Engineer: The site on MTBMA_c00490, an uncharacterized protein from Methanothermobacter marburgensis, mixes hydrophobic side chains, polar loops and an arginine-rich strand. How does a binder cover the greasy parts while satisfying the polar ones?

The target is: MEVFDMKSFLGDEVIVRQSSGYSCGPAALATVLRNLGVHCSEAELAELAGTDESGTTMYGLILAATSKGVSARGVRMEISDLRRNHIAFVRYGDTAHYTVVLSVDDRNITLADPAMGRIRIRRDIFSKIFTGNVLVVEREED

The starting 79-residue minibinder is: MNWKNIFSFIKYLLSEYVNDSEEARKVVEEFADAFKKTDDEEKLRELFDKFIKKMAEVYGSEEAFREALEEEAGVRFEQ

The predicted pose of the binder on its target:
Amino acid sequence: MEVFDMKSFLGDEVIVRQSSGYSCGPAALATVLRNLGVHCSEAELAELAGTDESGTTMYGLILAATSKGVSARGVRMEISDLRRNHIAFVRYGDTAHYTVVLSVDDRNITLADPAMGRIRIRRDIFSKIFTGNVLVVEREED
Amino acid sequence: MNWKNIFSFIKYLLSEYVNDSEEARKVVEEFADAFKKTDDEEKLRELFDKFIKKMAEVYGSEEAFREALEEEAGVRFEQ
């Protein structure tokens, strides 16, 4: 009998995975903060950001990030502006979702997704779900 | 719910980009209804496992289903 293997289907990536259907924002932020060397759990960030069953606002994520000593701002971008560690806000169907950009090339975007893990998506497909809203998180200059 | 979000994304891709058979479409509709009826994490995981197995049967294998998503909807779930 073949046993289902979620890791085989969705990939096995070192990504902070969302613990609930509405915690994708805090999970995405935790992934990016980890990449910046800032230690923080999804649960702590959810509390700081005011996450509830309706999700997390971009403003809430900005407050959580600045509470951890990094700079954060919401920016509107085209896909060509996306870079590693940008947190993109996307919509598909009735779902609003935050996802982390790992790389962008001529044809594809690779994401560290809080729900789906590592995924590669064609730029023209991503353009259909990308809202243009991006959370940019950067370590402060001293 | 991670499982609901993952299912919702796959459903979106199938509805927008994949030219599904009647059989595939009925599987998606059946599971969409099932996912709405519970918030139990263990049940949602079991539902997702069954959904993937059913789609694998429709496409011939799990890899064939994954390949269809990549070829037709431009999305590859990577490791």

Analyst: Every structure and binding outcome here is computed rather than measured. Initially, the binder's first helix lies against target Tyr92 and Met116, while its short strand and flanking loops pair with the backbone of target Arg118, Arg120 and Arg122.

Engineer: What does K11L do in the first helix?

Analyst: It is predicted to be deleterious, so the start remains the working design. Neither lysine nor leucine holds a steady contact with the target here, so direct contacts don't explain the result.

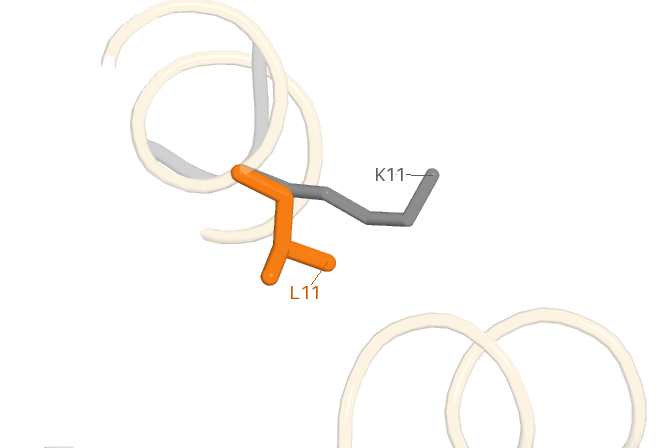
K11L, with the old side chain gray and the new one orange; target residues, blue in close-ups, are too distant to appear here. These views use one predicted model apiece and draw its polar contacts as dashes; the text follows the consensus of the predictions, so the two can differ.

Engineer: And N5K, in the same helix?

Analyst: The predicted effect is slightly positive, and Lys5 is kept. Asn5 only grazes the target, whereas lysine rests against target Thr95, His97 and Ala115 and hydrogen-bonds to His97. Its longer chain probably supplies both packing surface and reach.

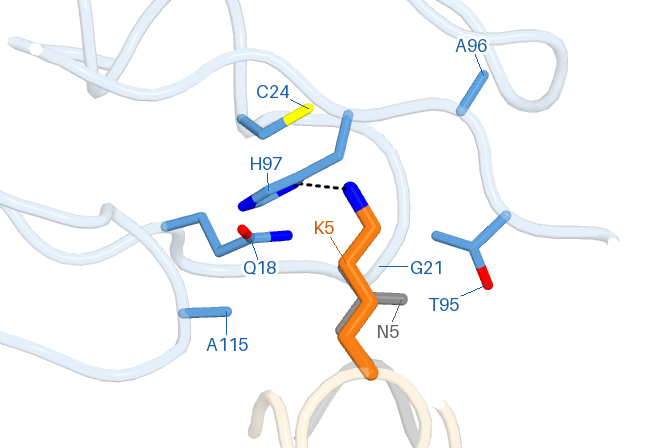
N5K among target residues including Thr95, His97 and Ala115.

Engineer: What about Y17W in the first helix together with V75W in the strand?

Analyst: The pair is predicted to be strongly deleterious and is dropped. Trp17 keeps the tyrosine's contact with target Ile125 and adds Asp124 and Lys128. Trp75 keeps the valine's contact with target Ile121 and adds Met116 and Ile119. However, binder Gly74 loses its backbone hydrogen bond to target Arg122. Extra bulk may disturb the strand pairing, though neither substitution can be blamed alone.

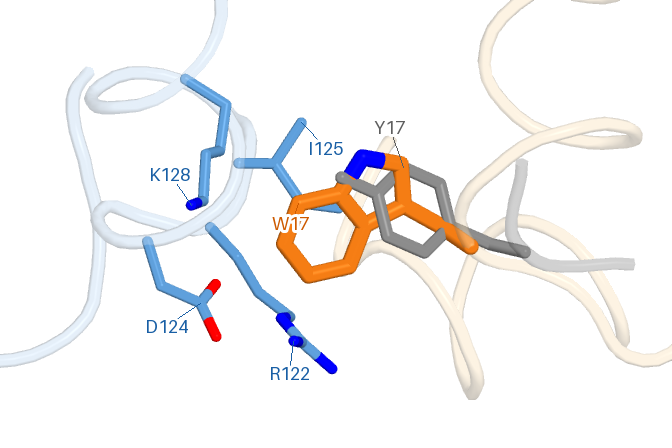
Y17W with target Arg122, Asp124, Ile125 and Lys128.

Engineer: How does S8K fare in the first helix?

Analyst: It is predicted to be slightly beneficial and joins the working design. Serine merely brushes target Tyr92 and Thr95. Lysine forms a salt bridge with Asp94 in a target loop, a plausible source of the gain.

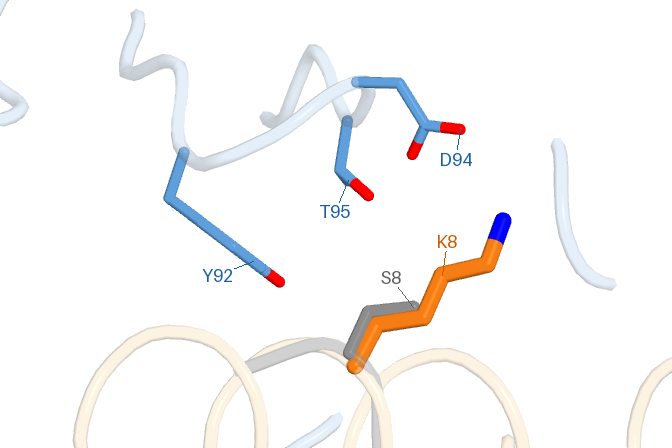
S8K with target Tyr92, Asp94 and Thr95.

Engineer: What follows from R76E in the strand?

Analyst: The predicted effect is negative, so Arg76 stays. Glutamate preserves the packing and backbone bond with target Arg120 and adds a salt bridge to it. Meanwhile, the bridges from binder Glu70 to target Arg120 and from binder Lys8 to target Asp94 disappear. An attractive new charge pair need not improve the whole interface.

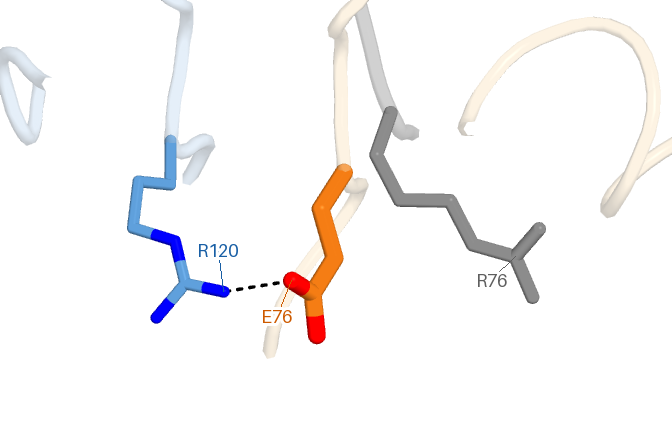
R76E beside target Arg120.

Engineer: This round combines N2D in the opening loop with I6Y in the first helix. What happens?

Analyst: Together they are predicted to be beneficial, and both carry forward. Asn2 touches target Gln18 and bonds to the backbone of target Ser20; Asp2 instead hydrogen-bonds to Gln18 and pairs backbones with target Ala115. Tyr6 keeps the isoleucine's contact with target Met116 but not Ala115. The loop may be better anchored, although this round cannot divide the credit.

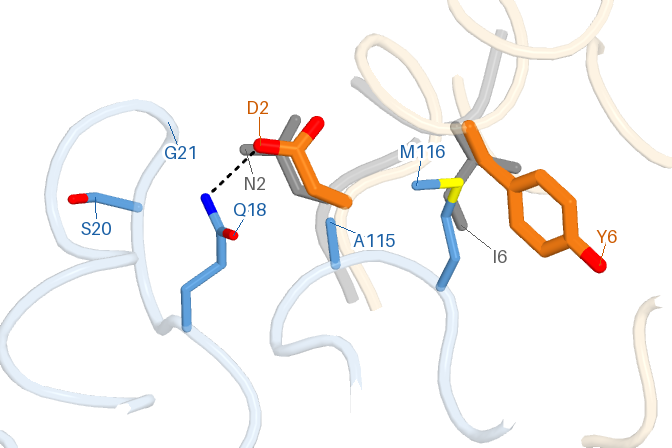
N2D and I6Y with target Gln18, Ser20, Gly21, Ala115 and Met116.

Engineer: And E70H, in the fourth helix?

Analyst: It is predicted to be neutral, and Glu70 remains. Histidine gives up the salt bridge to target Arg120 and finds no lasting partner, which suggests that this bridge is dispensable.

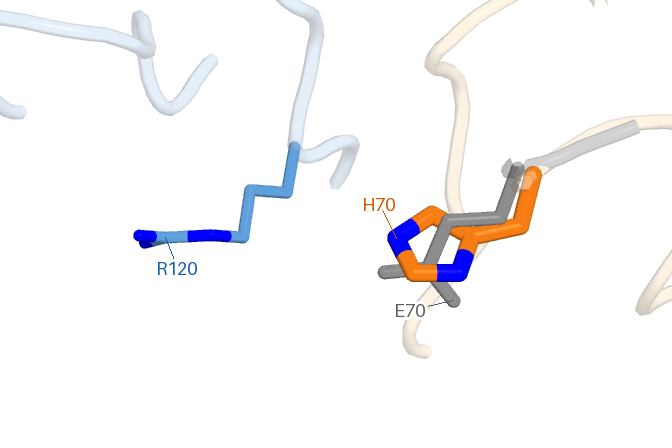
E70H with target Arg120.

Engineer: What does R76Q do in the strand?

Analyst: This too is predicted to be neutral, and it is not adopted. Glutamine retains the backbone bond and packing with target Arg120, replacing a close pair of positive charges with a hydrogen bond. Binder Glu70 loses its bridge here as well, so that loss alone is unlikely to explain the R76E result.

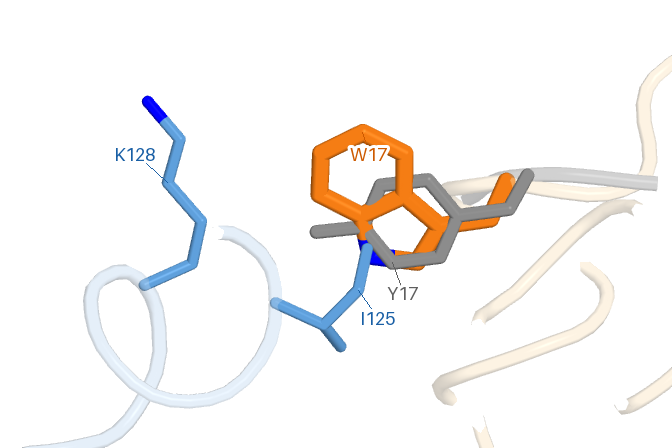
R76Q is set aside in this view, which shows Y17W with target Ile125 and Lys128.

Engineer: Before that glutamine round comes the pair Y6A and Y17W, both in the first helix and made on the same working design. How does it fare?

Analyst: The predicted effect is negative, and both tyrosines stay. Ala6 still touches target Met116, and Trp17 adds target Lys128 to its Ile125 contact, while binder Lys5 loses target Thr95. Trp17 appears in two unfavorable pairs but never alone, so removing the ring at position 6 could also be responsible. As with R76Q, the working design is unchanged.

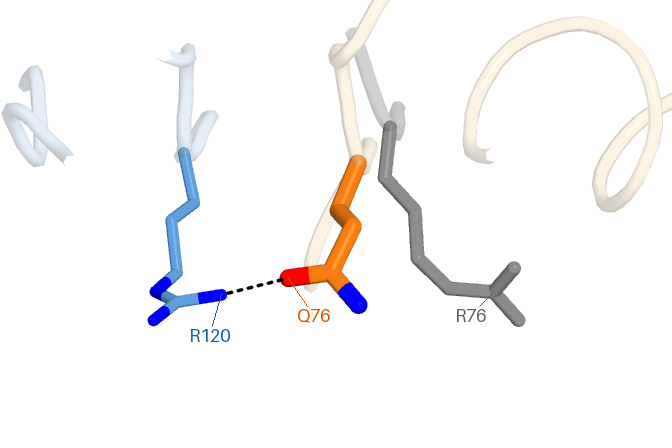
R76Q beside target Arg120.

Engineer: What about D2N, restoring the original loop residue?

Analyst: The reversal is predicted to be neutral, so Asp2 is retained. Asparagine loses the hydrogen bond to target Gln18 but keeps the packing and the backbone bond with target Ala115. The negative charge seems unnecessary, which points to Tyr6 as the main contributor to the earlier paired gain.

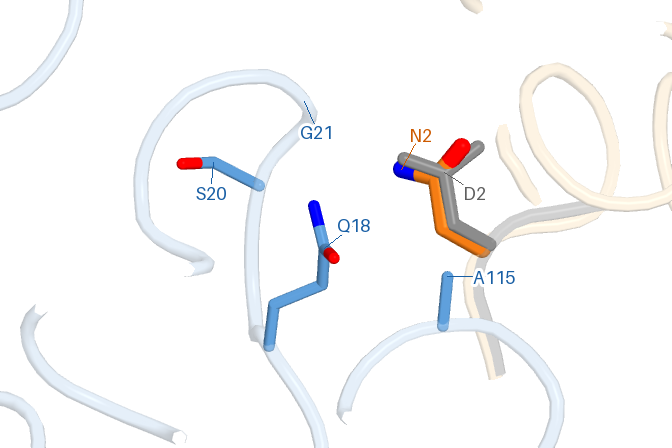
D2N with target Gln18, Ser20, Gly21 and Ala115.

Engineer: How do E78N and Q79N affect the binder's tail?

Analyst: The predicted effect is slightly positive, and both enter the working design. Like their predecessors, both bond to the backbone of target Arg118. Asn78 trades packing against that arginine for target Val3, Phe4 and Met6, and hydrogen-bonds to the Val3 backbone. Asn79 gains target Ile119 and Arg120, hydrogen-bonding to the latter. Binder Tyr6 also gains a bond to the backbone of target Phe4. The pair may help settle the target's N-terminal segment, but their separate contributions are unknown.

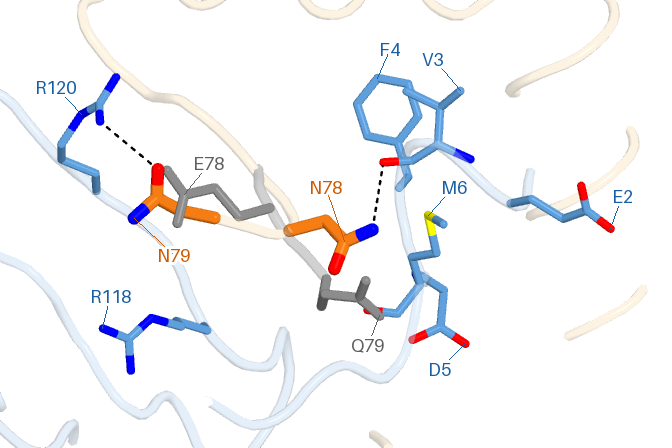
E78N and Q79N with target residues including Val3, Phe4, Met6, Arg118 and Arg120.

Engineer: With that tail in place, what does R76E do?

Analyst: It is again predicted to be deleterious and is discarded. Glutamate turns the like-charge pairing with target Arg120 into a salt bridge, but binder Glu70 loses its own, and binder Arg45 and Asp49 lose contacts with target Met1. The cost may lie in wider rearrangement, since the local chemistry looks favorable.

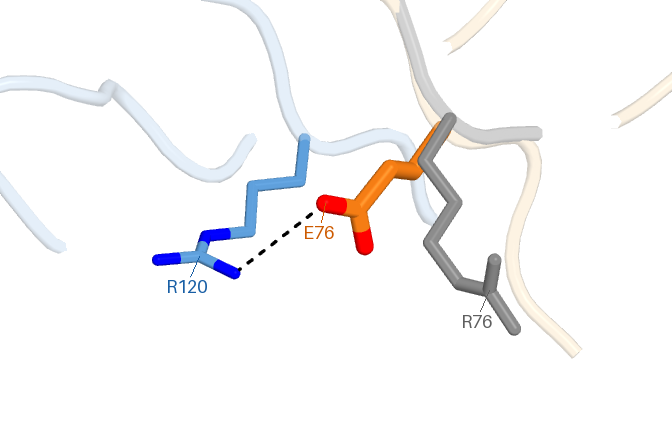
R76E with target Arg120.

Engineer: And Y6W, in the first helix?

Analyst: The predicted effect is slightly negative, so Tyr6 stays. Tryptophan still meets target Met116 but loses both the packing against target Phe4 and the bond to its backbone. Tyrosine's ring and hydroxyl probably fit this spot better.

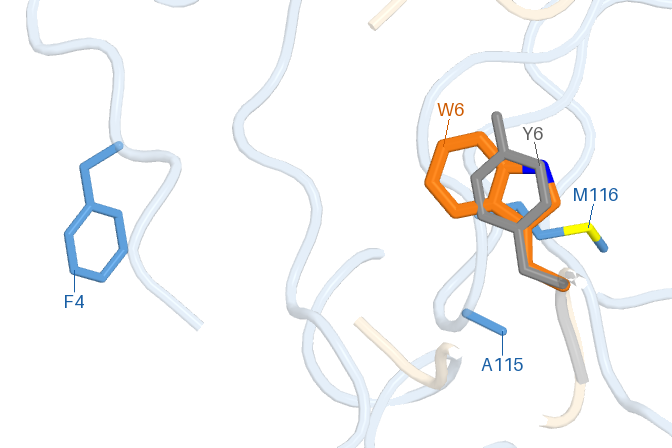
Y6W with target Phe4, Ala115 and Met116.

Engineer: What happens with N78W in the tail?

Analyst: It is predicted to be deleterious, and Asn78 is kept. Tryptophan maintains the backbone bond with target Arg118 but lies against target Leu10 and Arg118, leaving Val3, Phe4 and Met6. The small amide, with its bond to the Val3 backbone, appears better suited to holding that segment.

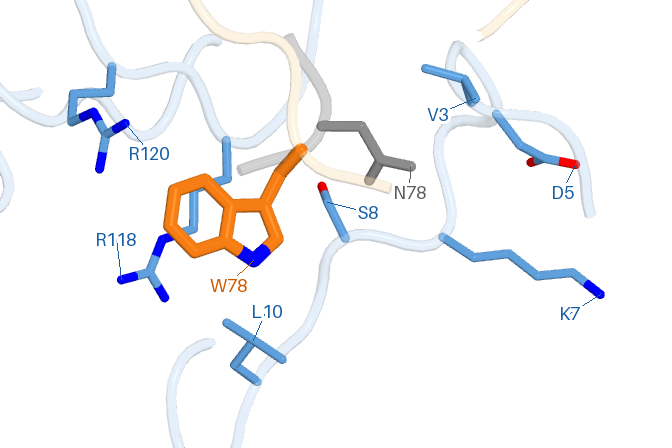
N78W with target residues including Val3, Leu10 and Arg118.

Engineer: And I52W, in the third helix?

Analyst: The predicted effect is negative, leaving the working design unchanged. Isoleucine sits against target Met1 and Phe4, whereas tryptophan makes no persistent target contact. The large ring probably cannot occupy the same space.

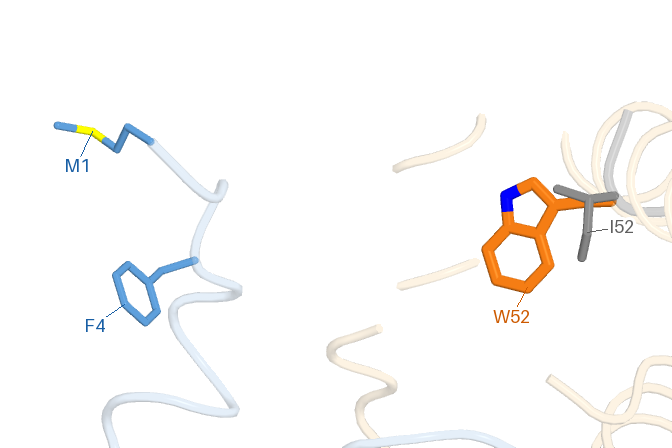
I52W with target Met1 and Phe4.

Engineer: Which design comes out best overall?

Analyst: The one carrying N2D, N5K, I6Y, S8K, E78N and Q79N. Its predicted binding is far better than that of the start, and its interface is modelled with confidence.

Its sequence is: MDWKKYFKFIKYLLSEYVNDSEEARKVVEEFADAFKKTDDEEKLRELFDKFIKKMAEVYGSEEAFREALEEEAGVRFNN

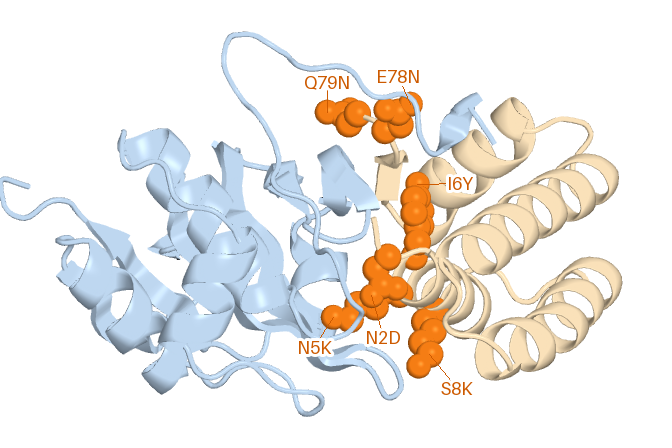
The final complex, with the target pale blue, the binder pale orange and side chains that differ from the start as orange spheres.

Engineer: So what does this target want from a binder?

Analyst: The predictions favor hydrophobic packing bordered by well-placed polar groups. Binder Phe9, Tyr12 and Tyr17 together cover target Tyr92, Met116, Ile125 and Ile129. Binder Ile10, Ile52, Phe65, Leu69 and Phe77 surround target Phe4, although that end of the target sits differently in the starting model and deserves caution. Binder positions 74, 76, 78 and 79 supply the backbone pairing along target Arg118 to Arg122.

On the binder, the predictions prefer long, positive side chains at 5 and 8, tyrosine at 6, isoleucine over tryptophan at 52, and small amides at 78 and 79 as a pair. They tolerate asparagine at 2, histidine at 70 and glutamine at 76. They disfavor leucine at 11, glutamate at 76 despite its salt bridge, and tryptophan at 6, 52 or 78, or at 17 and 75 together.